The target was the GRAM domain-containing protein from Ustilaginaceae.

Target sequence: MALNWVMLDHEGRSPLPLPEEQVLCRVAKTSLQLEYDPQGLTYKAEGDALISSHRFVFIRQPQAAPRNSLLNSLSVPIDHFHSHKYVIPIFTAAYLQADVYSVAQGGLPERQTGDEAYPVGKLKLWFMEAGGIAFRDAVDKAKKLWQERQEAEQGRDALPAYEPPSEP

Starting minibinder sequence: NDEDDEDEEEEDELKLKVKSIFLLILALIAKGDFDSAFDILVKLIKDEDKREFVEEYREELKEKAKNSPKFKIIFEKFEFLFKLAENQ

In silico complex, binder last:
């Protein structure tokens, strides 16, 4: 997970792809909030949200003018993007909520010495136009693809069955 | 529940429609057009699939009313119409 460290293309519009990364969905006109409650930290930005086979990425738009914004980009590996839920409240835009876990040196609250758990960020992503349902479905797919990659890397079948051809 | 139908997307789309209709009802109540609000509300709660979302939004409106005098008035009028519509 990296705050403000997303490597972008020359136009500042898209993240540089990771090896074998498949972009699943991108939605413009979103509003992001990330909170770390015990620390009292709140990050807010408007821009584009993207989900790929490997990560959630948010890119503040427009990039053209410098701002006094604490969040210009955010990258969260899919295995640090947890408990997502699509919420449709009556008085605000629909949003995706999730728990996100920072890693060391990402510019966000870090795990304390002796702690087993990373600090949890509470993420909300409001969809100011359309695309929220498609984005939620893409997050589901991203997590499924991540699980499939983990099983393939670790040998999904712990004990291969010996099934020789039944014909001698 | 891999055996369950994955209707999550269709359910979300239905809930968005109910949200729009619910907000229309509240706007009609706010401007005093109770007859239109009632007619729409009756049709909305007759649909079993939509009714559960109406109940969810009814609870959100109740919570909103606790801290807003304007919405307290709207909620009281909505509750009167809701109870009347249930008797249809």
């Amino acid at each position: 997970m990296a705050l403000n460290w997303v490597m972008l293309d020359h136009e500042g519009r898209s993240p540089l792809p990771l090896p074998e990364e498949q972009v699943l969905c991108r939605v413009a006109k979103t509003s992001l909030q990330l909170e770390y409650d015990p620390q009292g930290l709140t990050y807010k930005a408007e821009g584009d949200a993207l989900i790929s086979s490997h990560r959630f990425v948010f890119i503040r738009q427009p990039q053209a003018a410098p701002r006094n914004s604490l969040l210009n980009s955010l990258s969260v590996p899919i295995d640090h993007f947890h408990s997502h839920k699509y919420v449709i409240p009556i008085f605000t835009a629909a949003y995706l909520q999730a728990d996100v876990y920072s890693v060391a040196q990402g510019g966000l609250p870090e795990r304390q010495t002796g702690d087993e758990a990373y600090p949890v960020g509470k993420l909300k992503l409001w969809f100011m136009e359309a695309g929220g349902i498609a984005f939620r479905d893409a997050v589901d797919k991203a997590k499924k693809l991540w699980q499939e990659r983990q099983e393939a890397e670790q040998g999904r079948d712990a004990l291969p069955a010996y099934e020789p051809p039944s014909e001698p | 529940n891999d055996e369950d139908d994955e209707d999550e997307e269709e359910e979300d789309e239905l809930k968005l429609k109910v949200k729009s209709i619910f907000l229309l009802i509240l706007a009609l109540i706010a401007k005093g057009d109770f007859d239109s609000a009632f007619d729409i509300l009756v049709k909305l709660i007759k649909d079993e699939d939509k009714r559960e979302f109406v109940e969810e939004y009814r609870e959100e409106l109740k919570e909103k009313a606790k801290n807003s005098p304007k919405f307290k008035i709207i909620f009281e009028k909505f509750e009167f119409l809701f109870k009347l519509a249930e008797n249809q």

All structures and effects on binding described here came from computation, and none was measured in an experiment.

The first mutant carried Tyr57Met, in helix 3 of the binder, where the tyrosine had hydrogen-bonded to the backbone of target Ile88 and packed against target Ile90. It scored about level with the starting design, which remained the current lead. Methionine kept the Ile90 contact but lost the hydrogen bond, suggesting that nonpolar packing mattered more here than the tyrosine hydroxyl.

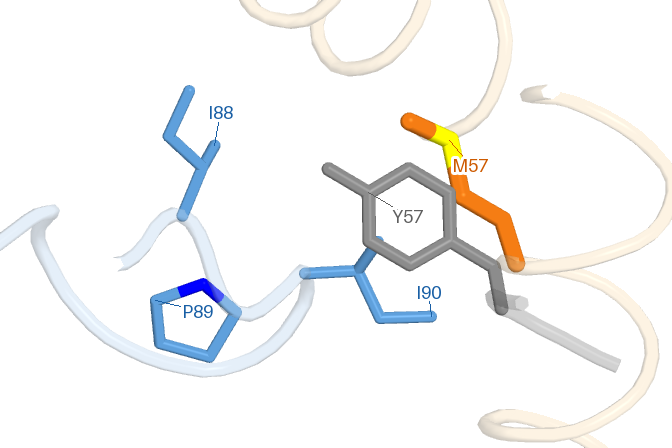
Binder mutation Tyr57Met beside target Ile88, Pro89 and Ile90, with the old side chain in gray, the new one in orange and target residues in blue. Dashes in these pictures mark polar contacts in a single prediction; some don't hold up in repeat predictions, and the text doesn't count them.

Asp12Tyr replaced a binder residue in helix 1 that lay against Tyr86, Ile88 and Ile133 of the target and formed a salt bridge with its Arg136. The mutant scored below the current lead. Its position on the target could not be modelled reliably, but a neutral tyrosine cannot form a salt bridge, and the missing charge may have been the cost.

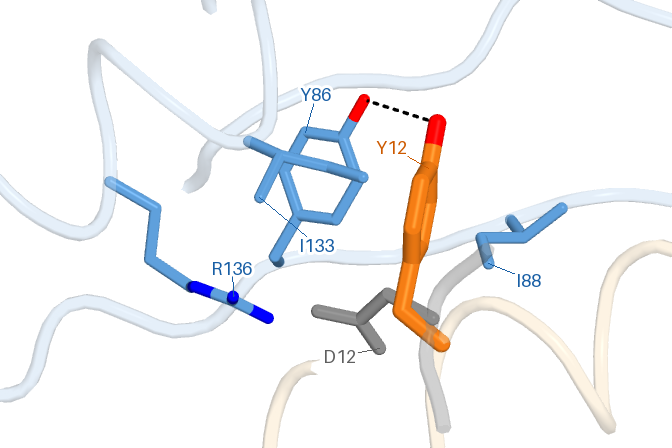
Asp12Tyr with target Tyr86, Ile88, Ile133 and Arg136.

In binder helix 3, Lys64 rested against target Phe91 and was changed to tyrosine. Lys64Tyr scored far below the current lead and yielded no dependable model of the complex. Although two aromatic rings can pack favorably, a broad, rigid ring may not have fitted where the flexible lysine chain had lain.

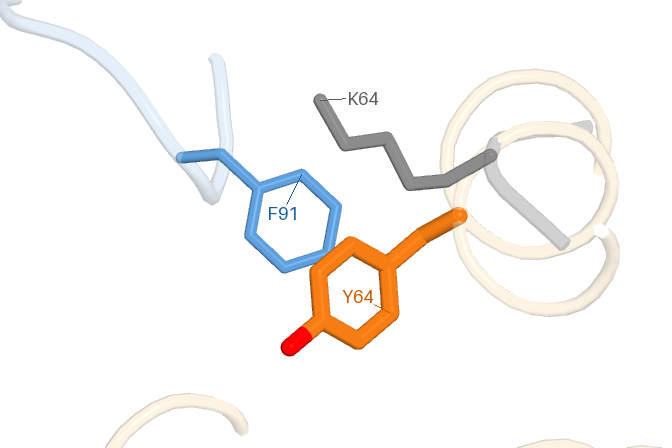
Lys64Tyr next to target Phe91.

Leu23Phe enlarged a side chain of binder helix 1 that touched target Ile90. The result fell far below the current lead, and the binding arrangement was uncertain. Both residues are hydrophobic, so shape was the likelier problem: the ring may have crowded Ile90 or the neighboring binder side chains.

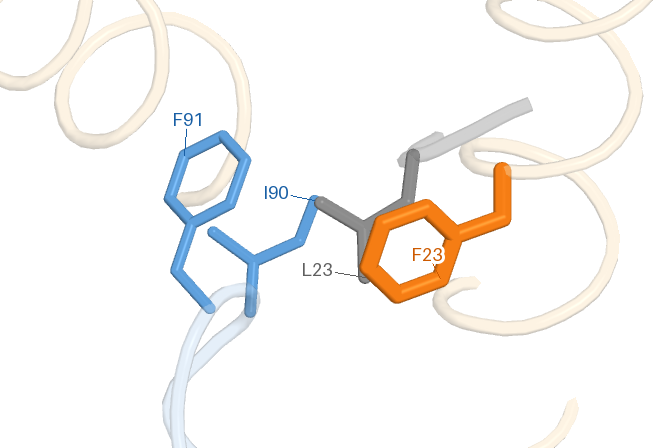
Leu23Phe near target Ile90 and Phe91.

Glu60Lys reversed a charge in binder helix 3, where the glutamate packed against target Ile90 and hydrogen-bonded to its backbone. This mutant scored far below the current lead, and no trustworthy placement emerged. A carboxylate can accept a hydrogen bond from a backbone amide whereas a lysine side chain can only donate, so an anchor to the target loop was probably lost.

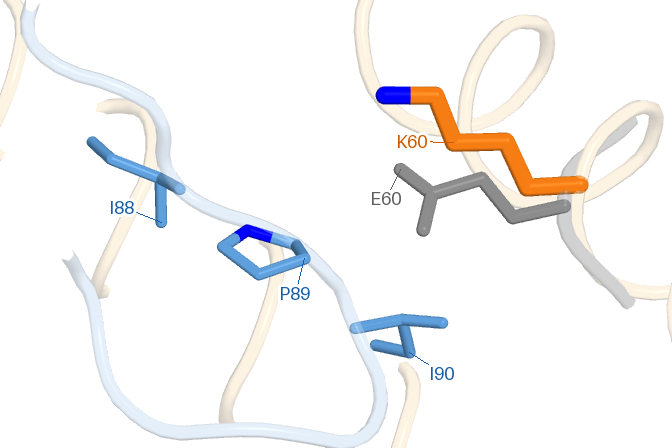
Glu60Lys, superimposed on the earlier design's pose, with target Ile88, Pro89 and Ile90.

Asp12Leu put an aliphatic side chain in place of the binder aspartate that paired with target Arg136 and touched Tyr86, Ile88 and Ile133. It scored below the current lead. Its contacts could not be assigned with confidence. Leucine might have suited the nonpolar neighbors, but, like tyrosine, it offered no negative charge to the arginine.

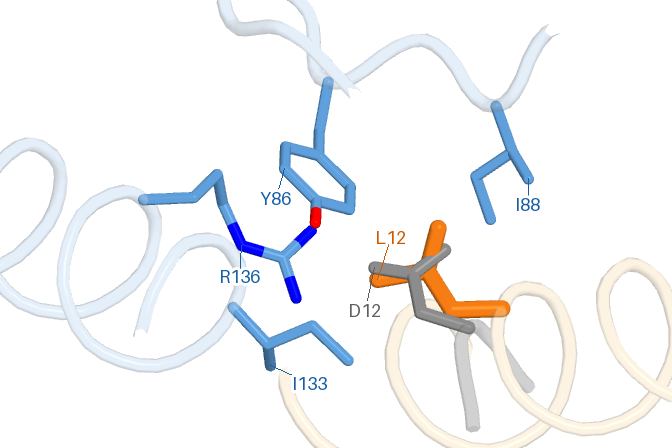
Asp12Leu among target Tyr86, Ile88, Ile133 and Arg136.

With Glu60Ile, a branched hydrophobic residue replaced the binder glutamate that contacted both the side of target Ile90 and its backbone. The score was below that of the current lead. Isoleucine packed against target Ile90 and Phe91, and binder Leu23 also reached Phe91, but the backbone hydrogen bond disappeared. Elsewhere, binder Glu8 stopped packing against target Arg136 and moved away from the like-charged Asp140. Together with the lysine result, this suggested that position 60 needed a hydrogen-bond acceptor, which extra packing did not replace.

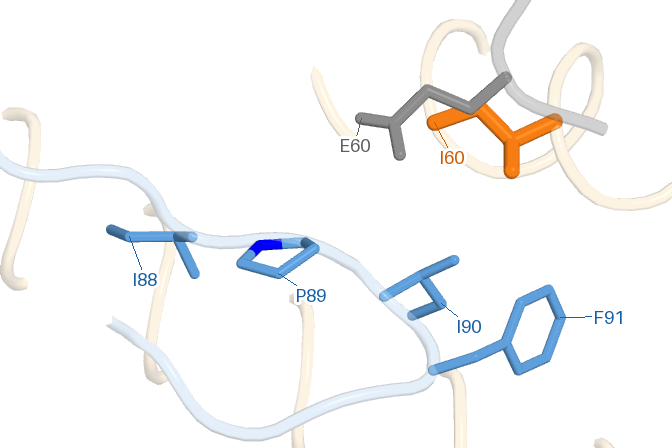
Glu60Ile alongside target Ile88, Pro89, Ile90 and Phe91.

Leu16Ala shortened a residue of binder helix 1 that sat against target Ile88. The mutant came out far below the current lead, without a well-defined complex. A methyl group was probably too short to cover the isoleucine, leaving a gap in the hydrophobic contact.

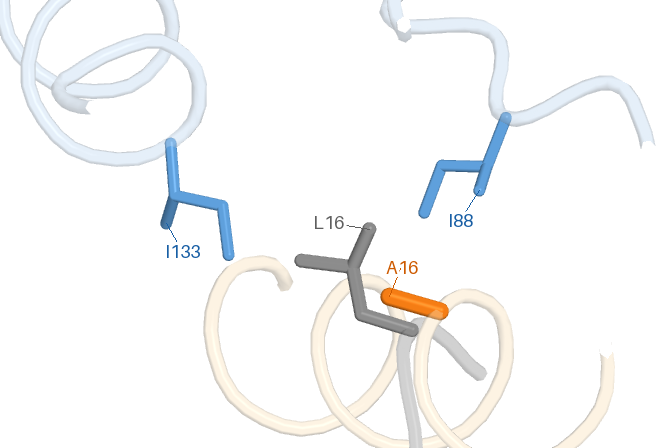
Leu16Ala, overlaid on the earlier design's pose, with target Ile88 and Ile133.

Leu28Tyr altered a position in binder helix 1 that had no consistent contact with the target. It scored far below the current lead, and its docking was unresolved. Interface contacts did not explain this; the larger, more polar side chain may have disturbed the binder's own fold.

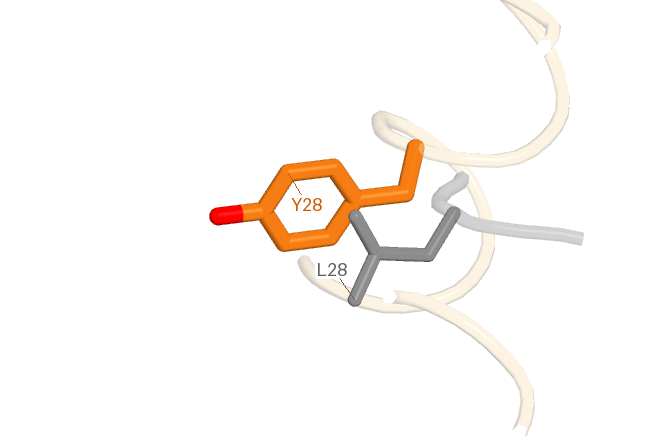
Leu28Tyr, placed on the earlier design's pose, with no target residue near enough to be drawn.

Leu61Val trimmed a side chain in binder helix 3 that only grazed target Phe91. This mutant scored above the current lead and took its place. Valine packed against Phe91 despite being smaller, while binder Leu23 gained a contact with Phe91 and binder Tyr57 one with target Pro89. The shorter side chain may have let the target loop settle more closely between helices 1 and 3.

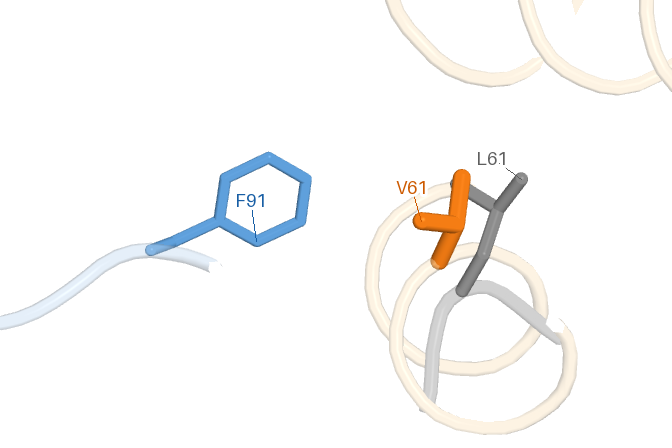
Leu61Val beside target Phe91.

Asp12Tyr was then made in the lead carrying Val61, where the aspartate still bridged to target Arg136 and touched Tyr86, Ile88 and Ile133. It scored below that lead. Tyrosine packed against all of these residues and hydrogen-bonded to Arg136, but the salt bridge was gone. Binder Glu8 also lost its packing against Arg136, and binder Asp5 no longer lay near target Asp140. A neutral hydrogen bond was apparently a poor substitute for the charge pair.

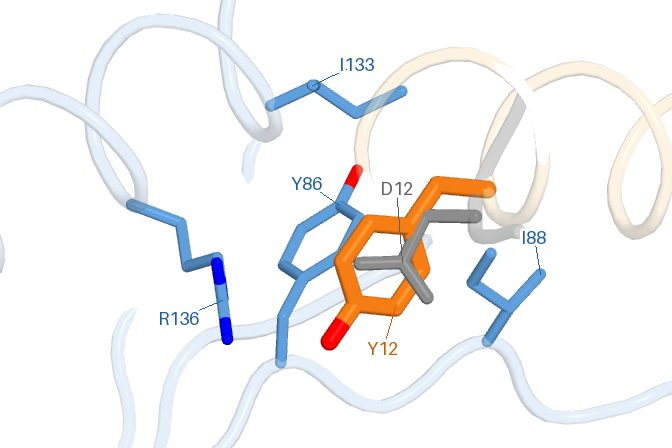
Asp12Tyr in the Val61 background, with target Tyr86, Ile88, Ile133 and Arg136.

Tyr57Phe removed the hydroxyl from the binder residue that hydrogen-bonded to the backbone of target Ile88 and now lay against Pro89 and Ile90. Scoring above the current lead, it was carried forward together with Val61. Phenylalanine retained only the Ile90 contact, and binder Leu23 lost its contact with target Phe91, so the contacts alone did not account for the gain. As with methionine, the hydrogen bond appeared dispensable; the ring may have preserved a good shape while avoiding the cost of partly burying a hydroxyl.

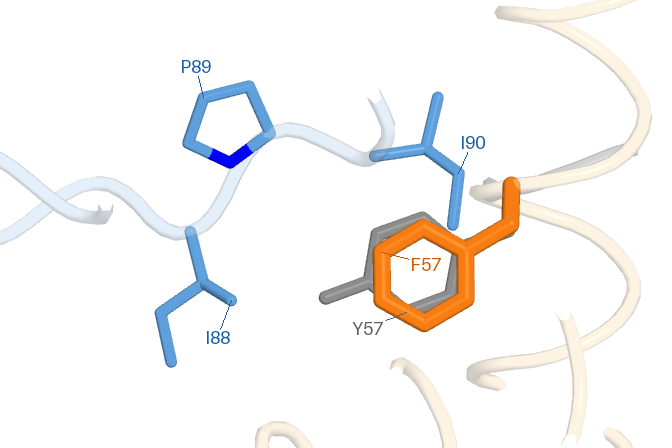
Tyr57Phe with target Ile88, Pro89 and Ile90.

Lys64Ala cut back the binder lysine that rested on target Phe91. The mutant scored on a par with the current lead and was not retained. Alanine still touched Phe91, and binder Leu23 regained its contact there, while binder Glu8 lost its packing and salt bridge with target Arg136 and binder Glu9 left target Ile133. Neither the length nor the charge of lysine seemed essential, consistent with bulk having been the difficulty for tyrosine.

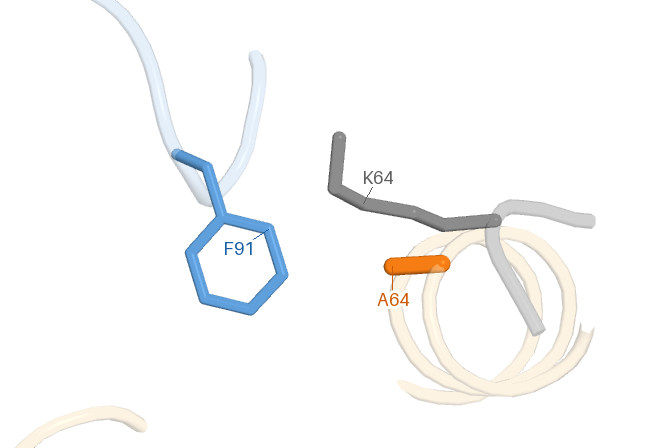
Lys64Ala next to target Phe91.

Lys15Ile exchanged the helix 1 lysine that packed against target Ile88 for a fully hydrophobic residue. Its score dropped far below the current lead's, and the model gave no reliable contacts. A β-branched side chain may have fitted the helix poorly or lacked the reach of lysine, and the acidic stretch nearby in the binder also lost a countercharge.

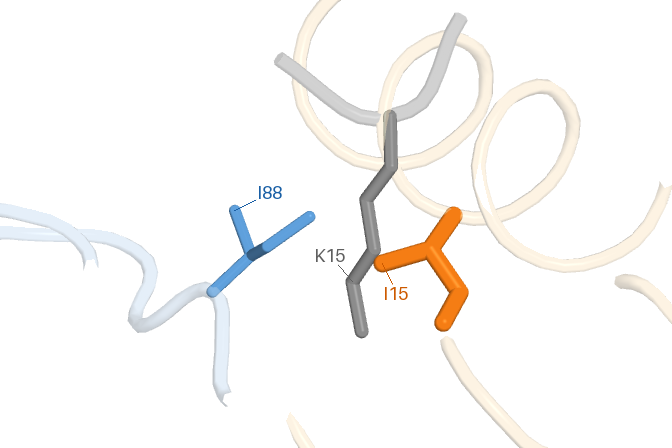
Lys15Ile near target Ile88.

Asp12Tyr was introduced into the lead carrying Phe57 and Val61, again replacing the aspartate that paired with target Arg136 beside Tyr86, Ile88 and Ile133. The mutant scored below the current lead. Tyrosine packed against the same residues, now without a hydrogen bond, and binder Glu8 lost its packing against Arg136. The recurrence of this result across backgrounds supported a need for negative charge at position 12.

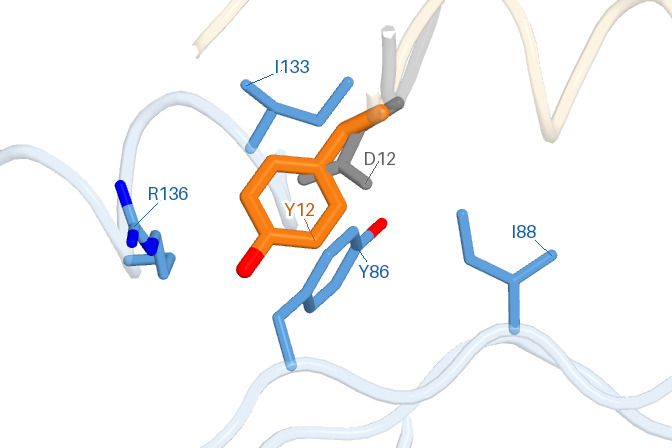
Asp12Tyr in the Phe57 and Val61 background, with target Tyr86, Ile88, Ile133 and Arg136.

Phe22Trp enlarged an aromatic residue of binder helix 1 that packed against target Ile90. This design finished below the current lead. Tryptophan kept the contact, and binder Leu23, Phe57 and Val61 gained contacts with target Phe91, Ile88 and Ile90, respectively. The added contacts did not explain the decline, although the larger ring may have strained the fit around Ile90.

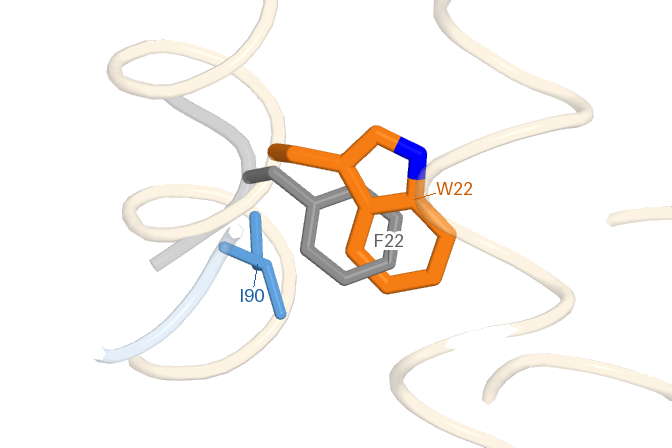
Phe22Trp against target Ile90.

Phe71Trp made the same substitution in binder helix 4, where the phenylalanine touched target Phe91. It scored about the same as the current lead, which was kept. Tryptophan maintained the contact; binder Leu26 lost touch with Phe91, and binder Phe57 gained target Ile88. There appeared to be room for the larger ring, but it may simply have traded one contact for another.

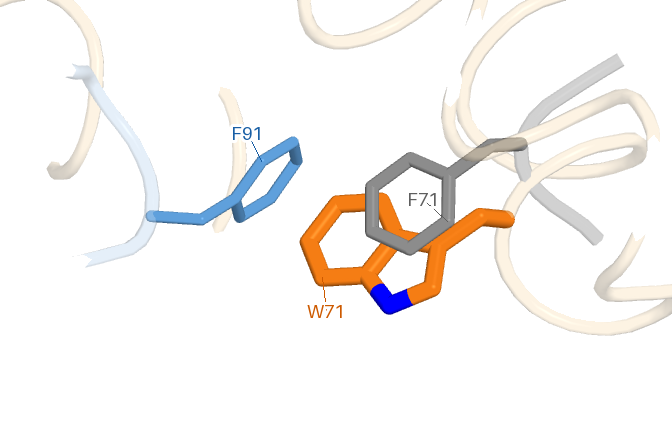
Phe71Trp against target Phe91.

Glu9Ser changed a residue of binder helix 1 that packed against target Ile133 and lay close to the similarly charged target Asp137. The mutant scored above the current lead and replaced it. Serine gave up the Ile133 contact and hydrogen-bonded to Asp137. The gain probably came from exchanging a repulsion between carboxylates for a small, neutral hydrogen-bond donor.

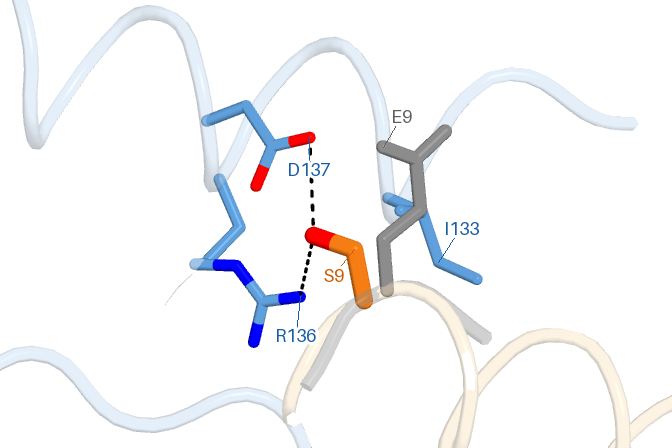
Glu9Ser with target Ile133, Arg136 and Asp137.

The best design overall combined Glu9Ser, Tyr57Phe and Leu61Val. It scored far above the starting design, and its interface was predicted with confidence.

Final sequence: NDEDDEDESEEDELKLKVKSIFLLILALIAKGDFDSAFDILVKLIKDEDKREFVEEFREEVKEKAKNSPKFKIIFEKFEFLFKLAENQ

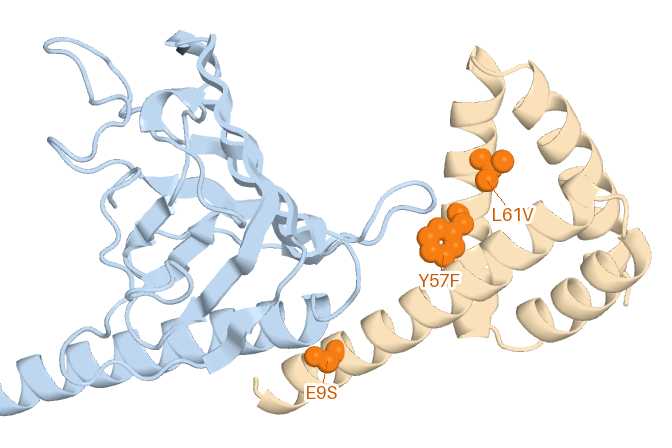
The whole final complex, with the target in pale blue, the binder in pale orange and the side chains that differ from the start as orange spheres.

Overall, the predictions favored a close hydrophobic fit around the target loop containing Ile88, Ile90 and Phe91. Binder Lys15 and Leu16 covered Ile88; Phe22, Leu23 and Phe57 enclosed Ile90; and Leu26, Val61, Lys64 and Phe71 met Phe91. Position 57 did best with a plain aromatic ring and position 61 with the compact valine, while alanine at 64 and tryptophan at 71 were tolerated. The loop's backbone was held by hydrogen bonds from Glu60 to Ile90 and from Lys19, which was not varied, to Pro89 and Thr92.

Along the target helix, the predictions favored matched polar partners: aspartate at binder position 12 for Arg136, supported by Glu8, and a small hydroxyl at position 9 for Asp137. Binder Asp2 also paired with target Lys144 in the final model, though its contribution was untested. The predictions weighed against removing the carboxylates at 12 or 60, placing an acid opposite Asp137, shortening Leu16, substituting isoleucine for Lys15, and introducing bulkier aromatic side chains at 22, 23, 64 or, away from the interface, 28.